Substitutions in a nanobody against the RNA-binding protein Hfq

Target, Hfq: MAERSQNLQDLFLNSVRKSKNPLTIFLINGVKLTGVVTSFDNFCVLLRRDGHSQLVYKHAISTIMPSQPVQMFDGEESQGA

Starting nanobody, numbered sequentially along the chain: QVQLVESGGGLVQAGGSLRLSCAASGSISSFDLVGWYRQAPGKERELVAAINIKGDQTYYADSVKGRFTISRDNAKNTVYLQMNSLKPEDTAVYYCAAFSFRSGLDYWGQGTQVTVSS

This is the structural model for those sequences.
Amino acid sequence: MAERSQNLQDLFLNSVRKSKNPLTIFLINGVKLTGVVTSFDNFCVLLRRDGHSQLVYKHAISTIMPSQPVQMFDGEESQGA
Amino acid sequence: QVQLVESGGGLVQAGGSLRLSCAASGSISSFDLVGWYRQAPGKERELVAAINIKGDQTYYADSVKGRFTISRDNAKNTVYLQMNSLKPEDTAVYYCAAFSFRSGLDYWGQGTQVTVSS
């Protein structure tokens, strides 16, 4: 089950990275970080804002909220379900 | 720099099959994800199928599930898309893309046309 969860994470992160979708990362300690994801691996996400980069450890992340809808697959926006 | 070259596109009648190939100039095991995208006229380029190289996990758009199969051959540095039961709405330019999540770099092929006649 952890491998399946990791795989969905990869698609989501790659989608927001590719599209340069501005987003908010909510940390488990209540801190909010904003920026664009520029790269990631199994442990970390690199978040860029205004020429500065922050290395964010995935285990500290609660939620990622993109500013625009995330389309990972063909036709998803039109189907709603 | 890695180069991706698609082949196998063409004209086919509805209900037919095609197999697309995406040959990489370097080892595909160095990528994290390889995907097939398509772009129909007037539409944005959208993901159809993807394979996670490290876990061999596959993903499909609902519109192609059961009809399309993505696979790989590491020895040939090639990723395939087997397309069965083709429909006119599958008509598009199909692009292979490979992603290295850590480098943040995307590699795209030039595309291969698939046309499904009714």

All structures and binding effects described here are computed predictions rather than measurements.

1. Y59H+R102W+G104S gives higher predicted affinity than the starting nanobody. In CDR3, R102 forms a salt bridge with Hfq D41. Tryptophan gives that up, but keeps the backbone hydrogen bonds to Hfq S39 and F40 and lies across S39, F40, D41 and L55. Where G104 offers only a backbone hydrogen bond to Hfq R17, serine bonds to both R17 and the backbone of T38. In CDR2, H59 still touches Hfq L11 and F73 but loses tyrosine's hydrogen bond to N7, while framework R38 and L47 lose their polar links to Hfq D74. The CDR3 gains plausibly outweigh these losses, though no substitution is isolated. All three carry forward in the best design so far, the incumbent.

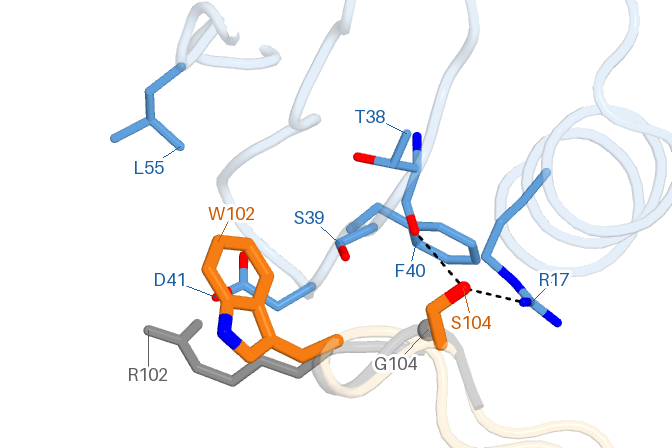
R102W and G104S beside Hfq R17, T38, S39, F40, D41 and L55, with old side chains gray, new ones orange and target residues blue. The close-ups each come from a single predicted structure, whose polar contacts are dashed; some don't hold up in repeat predictions, and the text doesn't count them.

2. F101R has a strongly negative predicted effect. In the incumbent, this CDR3 phenylalanine rests against Hfq D10, N14 and F40, and its backbone pairs with that of F40. Arginine could in principle reach the target's D10, but the variant has no reliable binding position. A flexible, charged chain is probably a poor replacement for a flat ring between helix and strand.

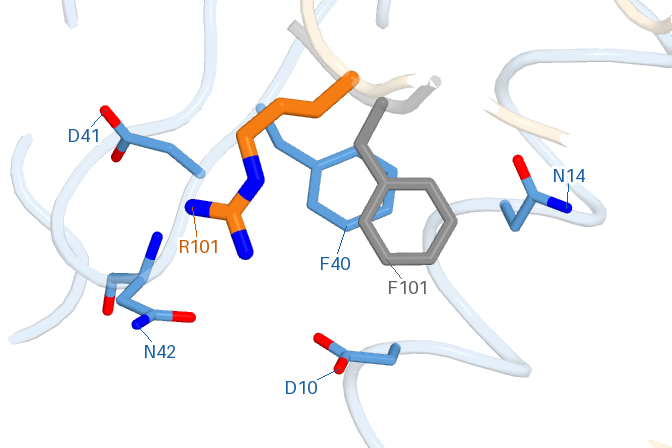
F101R, overlaid on the incumbent's pose, near Hfq D10, N14 and F40.

3. With H59M, predicted affinity is higher, and the variant becomes the incumbent. Methionine keeps histidine's contacts with Hfq L11 and F73 and also reaches N7. A pliable, nonpolar side chain seems to suit this largely hydrophobic patch better than a polar imidazole.

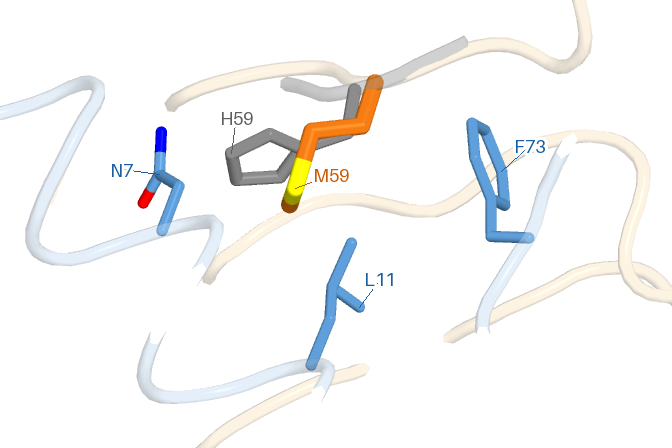
H59M with Hfq N7, L11 and F73.

4. N52F+F99L+L105W leaves predicted affinity much lower. The binder gives up the amide of N52, in CDR2, which hydrogen-bonds to Hfq N7, and the ring of F99, in CDR3, which lies on Hfq N14 and K18. It also gains bulk at L105, which only grazes Hfq R17. The new complex is too uncertain to show which change matters most.

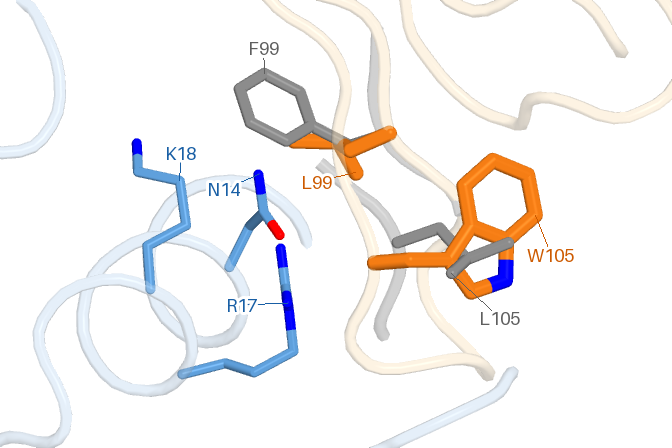
F99L and L105W on the incumbent's pose, beside Hfq N14, R17 and K18.

5. For M59Y+F99D+W102R, the predicted effect is strongly negative. D99 gains a hydrogen bond to Hfq N14 and a salt bridge to K18, and Y59 bonds to the backbone of Hfq N7. However, R102 keeps only the backbone bond to Hfq S39 and contact with D41. Elsewhere, binder Q57 leaves Hfq E3, and S104 loses its bond to Hfq R17. The added polar contacts apparently fail to repay these losses.

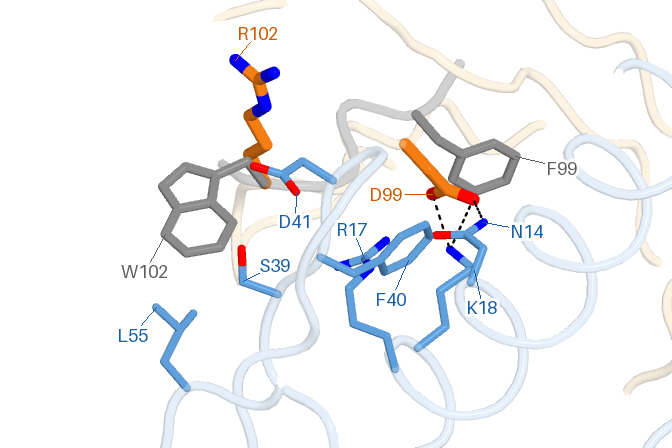
W102R and F99D among Hfq N14, K18, S39, F40, D41 and L55.

6. L33I+F101L+W102Y makes predicted affinity far lower. Each substitution looks conservative, yet the nanobody can no longer be placed with confidence. L33, in CDR1, only brushes Hfq L11 and N14, whereas F101 and W102 both press on Hfq F40. Shrinking that pair may be costly, but a contribution from L33I cannot be excluded.

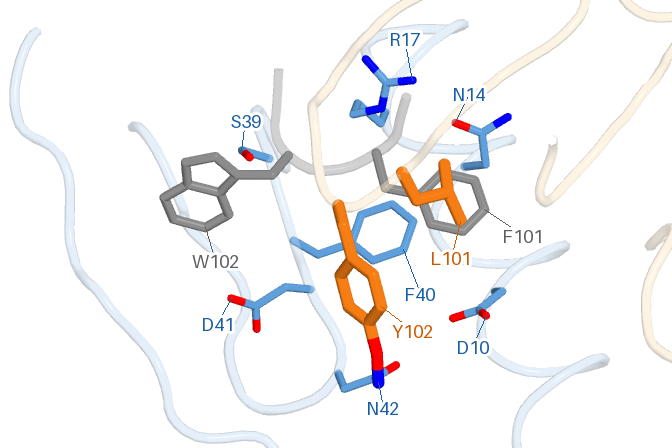
F101L and W102Y near Hfq D10, N14, S39, F40 and D41.

7. After M59Y+F99N+W102R, predicted affinity is much lower. Asparagine removes the ring that covers Hfq N14 and K18, and arginine replaces the indole spread over the target's S39 to D41 segment. No dependable pose emerges. Since a neutral residue at binder position 99 also fares poorly, aspartate's charge is unlikely to be the whole explanation for step 5.

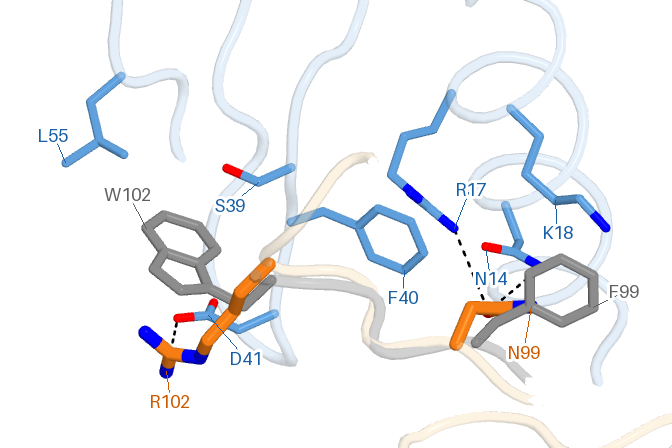
W102R and F99N with Hfq N14, K18, S39, F40, D41 and L55.

8. The predicted effect of F101I+W102F+D106E is large and negative. Both CDR3 residues against Hfq F40 become smaller, and D106, which forms a salt bridge with Hfq R17, grows by one methylene. The new contacts are uncertain, but preserving hydrophobicity and charge seems insufficient when shape changes.

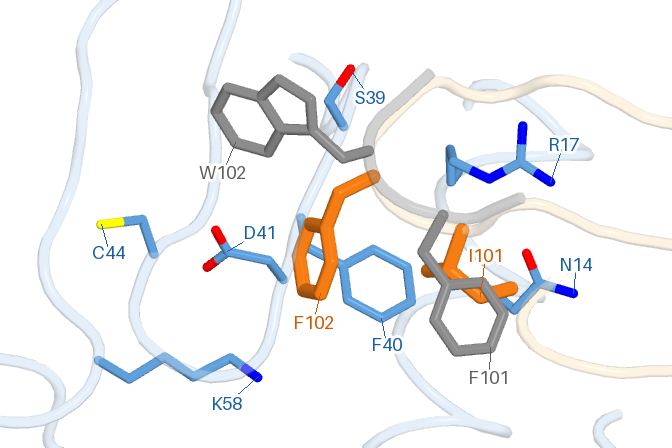
W102F and F101I superposed on the incumbent's pose, near Hfq N14, S39, F40 and D41.

9. Q57S+M59Y+D106A sharply lowers predicted affinity. Serine shortens a CDR2 side chain that reaches Hfq E3 and N7, tyrosine stiffens position 59, and alanine cannot pair with Hfq R17. Weakening two regions at once could explain why the variant has no convincing placement.

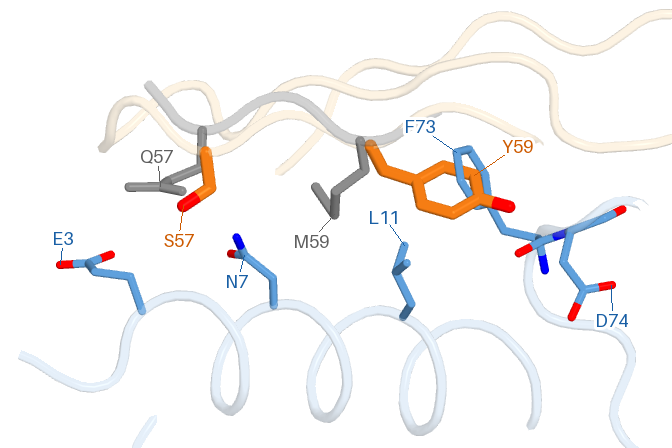
M59Y and Q57S on the incumbent's pose, with Hfq E3, N7, L11 and F73.

10. M59L+F101E+D106N has a heavily negative predicted effect, and the binding position is unresolved. In the incumbent's geometry, E101 would put a carboxylate near Hfq D10, while N106 would lack the charge that complements Hfq R17. L59 stays hydrophobic, but its own effect cannot be separated.

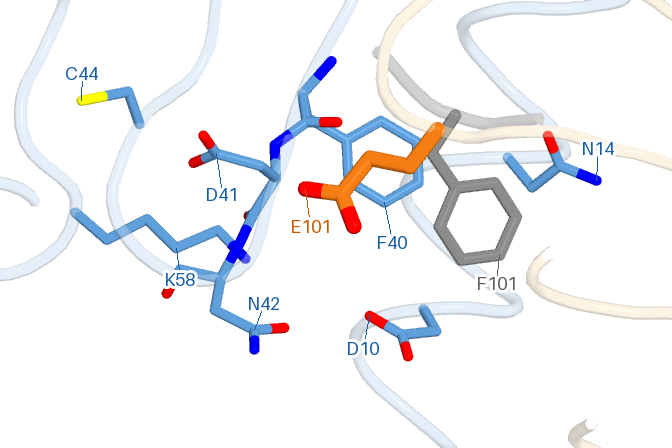
F101E, overlaid on the incumbent's pose, beside Hfq D10, N14, F40 and D41.

11. With F101V alone, predicted affinity is far lower. Valine is nonpolar but probably too short to span Hfq D10, N14 and F40 as the ring does, and the complex becomes poorly defined. Together with step 2, this suggests that the site needs phenylalanine's size and shape as well as its hydrophobicity.

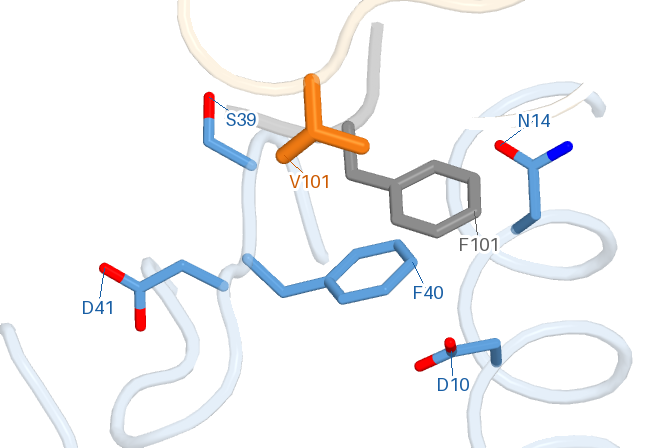
F101V on the incumbent's pose, near Hfq D10, N14 and F40.

12. For M59Y+S100R+W102R, predicted affinity falls well below the incumbent's. Binder S100 has no consistent target contact to lose, but the other substitutions replace the methionine on Hfq L11 and F73 and the tryptophan on the target's strands. Two nearby arginines might also disturb CDR3, although there is no trustworthy pose in which to check this.

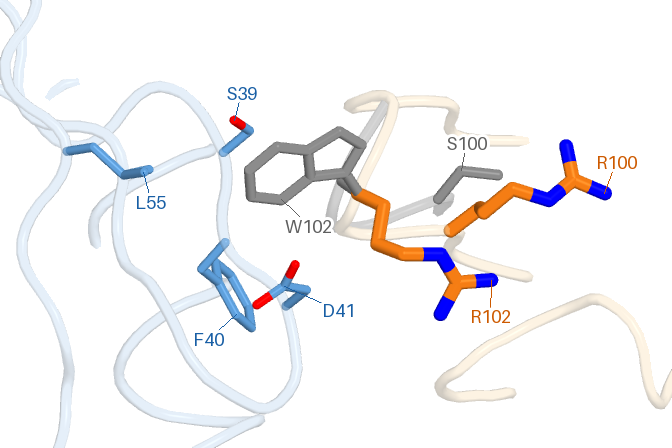
W102R and S100R beside Hfq S39, F40, D41 and L55.

13. M59R+F99L+F101V is strongly negative in its predicted effect. It removes both binder rings flanking Hfq N14 and brings a charge to the position facing Hfq L11 and F73. No clear binding mode results. F101V is already very damaging alone, so this says little about the other two substitutions.

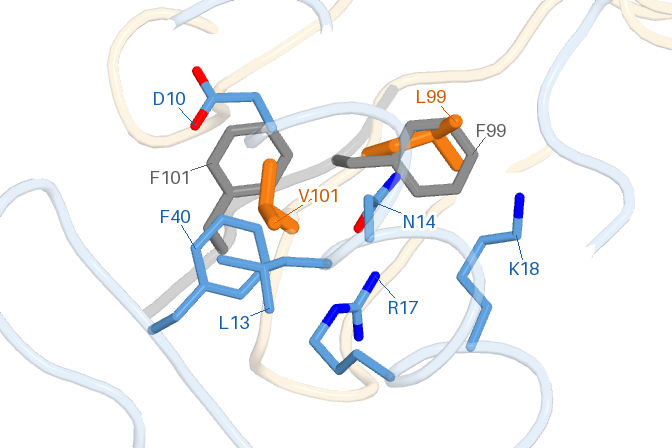
F101V and F99L superposed on the incumbent's pose, with Hfq D10, N14, K18 and F40.

14. M59G+S104F+L105F gives much lower predicted affinity. Glycine leaves no side chain to meet Hfq N7, L11 and F73, and F104 lacks serine's hydroxyl for bonding near Hfq R17 and T38. Two adjacent new rings may also crowd that corner, though the variant's placement is too doubtful to tell.

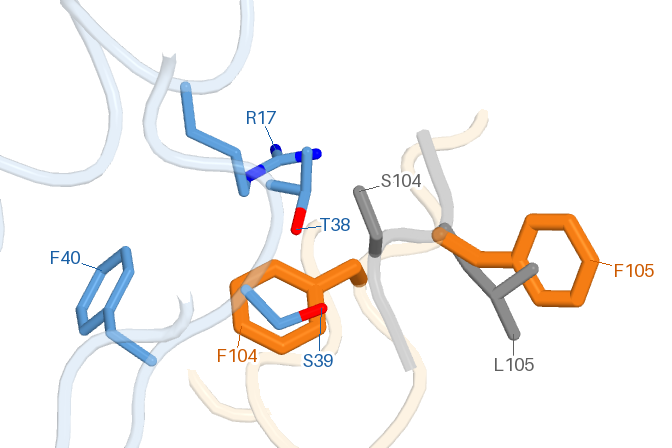
S104F and L105F on the incumbent's pose, beside Hfq R17, T38, S39 and F40.

15. The predicted effect of L33V+F101W+S104A is strongly negative, with no reliable pose. W101 remains aromatic but may be too large for the space beside Hfq N14 and F40. Alanine also removes the hydroxyl near Hfq R17 and T38, and valine reshapes binder position 33, so tryptophan cannot be singled out.

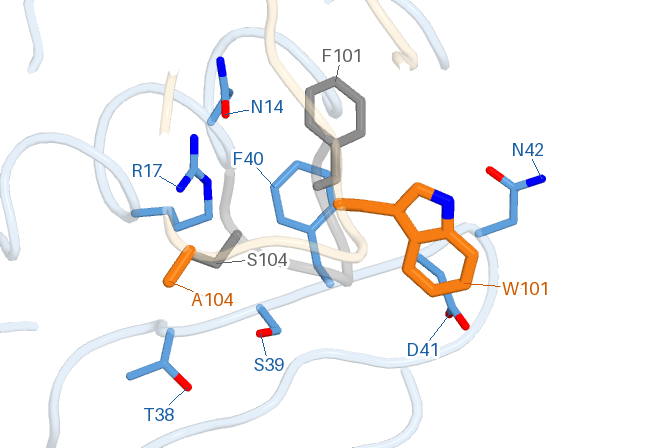
F101W and S104A overlaid on the incumbent's pose, near Hfq N14, R17, T38 and F40.

16. With L33K+S104K+D106E, predicted affinity is far lower. The incumbent holds Hfq R17 through S104 and D106. Lysine at 104 would bring a like charge toward that arginine, glutamate would alter the reach of the salt bridge, and K33 would sit near the hydrophobic Hfq L11. These are inferences, as the variant's own contacts are unresolved.

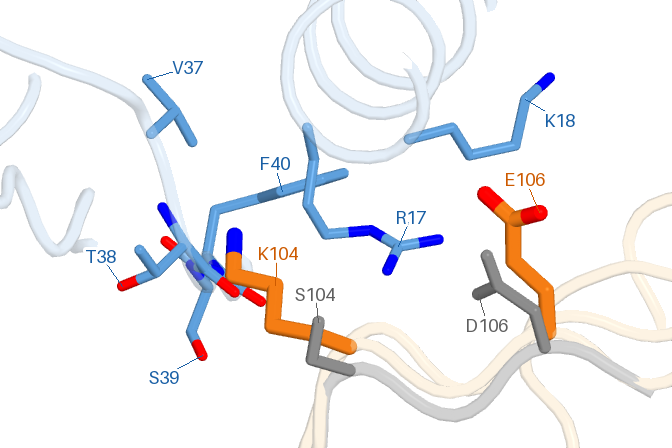
S104K and D106E on the incumbent's pose, with Hfq R17, K18 and T38.

17. F101I+L105M+D106Y has a large negative predicted effect. The binder loses both the ring against Hfq F40 and the carboxylate paired with Hfq R17, and its position becomes uncertain. Either loss seems a likelier cause than the change at the peripheral L105.

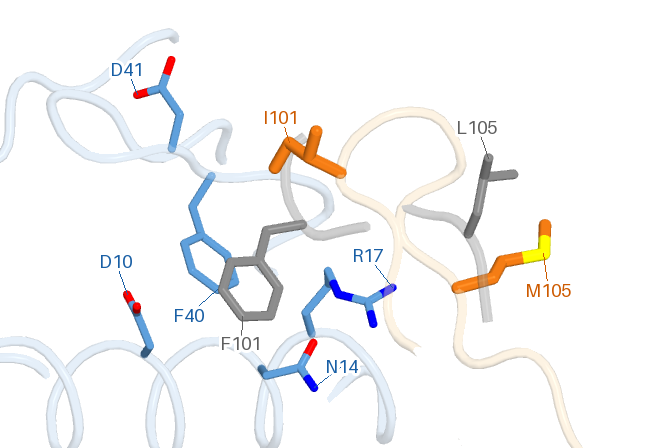
F101I and L105M superposed on the incumbent's pose, beside Hfq D10, N14, R17 and F40.

18. L33I by itself makes predicted affinity much lower. Leucine only skims Hfq L11 and N14, whereas isoleucine settles against L11 and the nanobody shifts on the target. The local contacts do not explain the loss. Branching nearer the backbone may upset how the loops are seated, which could also contribute in steps 6 and 15.

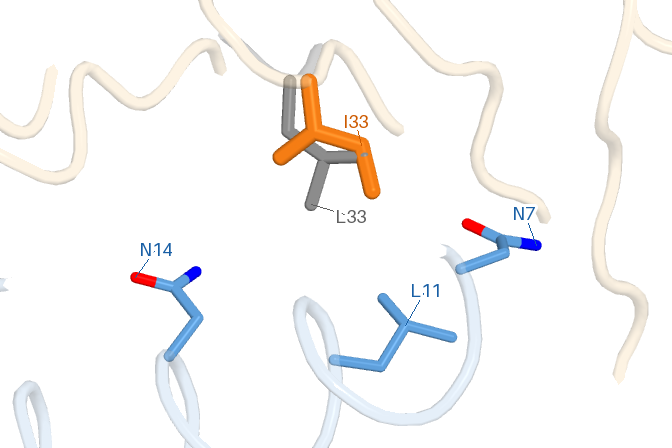
L33I with Hfq N7, L11 and N14.

19. For N52D+M59Y+S104G, the predicted effect is strongly negative. D52 loses asparagine's hydrogen bond to Hfq N7 and puts its negative charge close to Hfq D10. G104 bonds to Hfq R17 through its backbone but loses the link to T38. Y59 still covers Hfq N7, L11 and F73 and adds a bond to the N7 backbone, so repulsion and the missing serine are the more plausible causes.

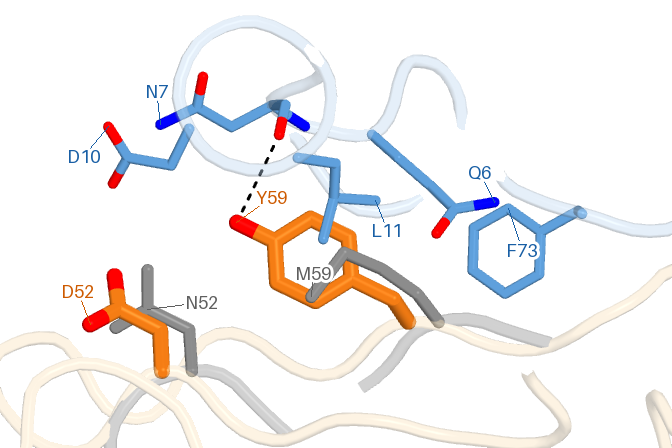
M59Y and N52D near Hfq N7, D10, L11 and F73.

The best design overall is the incumbent from step 3, which differs from the start by Y59M+R102W+G104S. Its predicted affinity is much higher than the starting nanobody's, and its interface is modelled with moderate confidence.

Final nanobody: QVQLVESGGGLVQAGGSLRLSCAASGSISSFDLVGWYRQAPGKERELVAAINIKGDQTMYADSVKGRFTISRDNAKNTVYLQMNSLKPEDTAVYYCAAFSFWSSLDYWGQGTQVTVSS

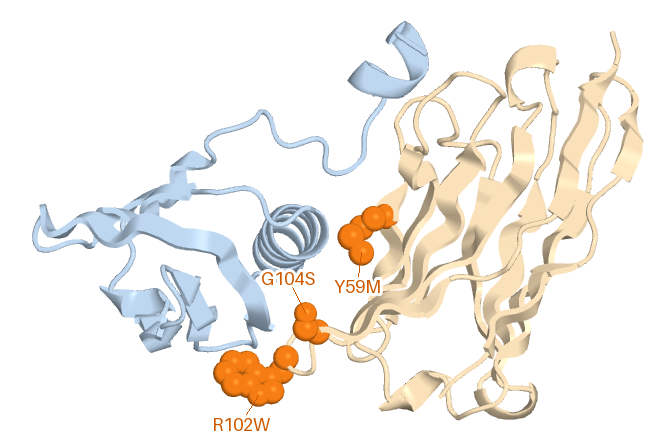
The final complex, with Hfq pale blue, the nanobody pale orange and the side chains that differ from the start as orange spheres.

Against Hfq, the predictions favor an aromatic CDR3 that bridges the target's helix and neighboring strand. The clearest case is phenylalanine at binder position 101, against Hfq D10, N14 and F40: arginine and valine are each very costly alone, and every combination that replaces it also fares badly. Beside it, the favored design has W102 across Hfq S39, F40, D41 and L55, and F99 on Hfq N14 and K18. In CDR2, flexible, nonpolar M59 is preferred to histidine against Hfq L11 and F73.

Around this core, the predictions favor small polar partners: S104 for Hfq R17 and T38, acidic D106 for Hfq R17, and neutral N52 for Hfq N7. Support for these three, as for F99 and W102, comes only from combined substitutions and modelled contacts.

The predictions argue against trading the aromatic contacts for salt bridges and, more tentatively, against acids near Hfq D10 or bulky or positive side chains at binder position 104. They also favor keeping binder L33, where light contact with the target does not mean freedom to substitute: even its isomer, isoleucine, greatly lowers predicted affinity.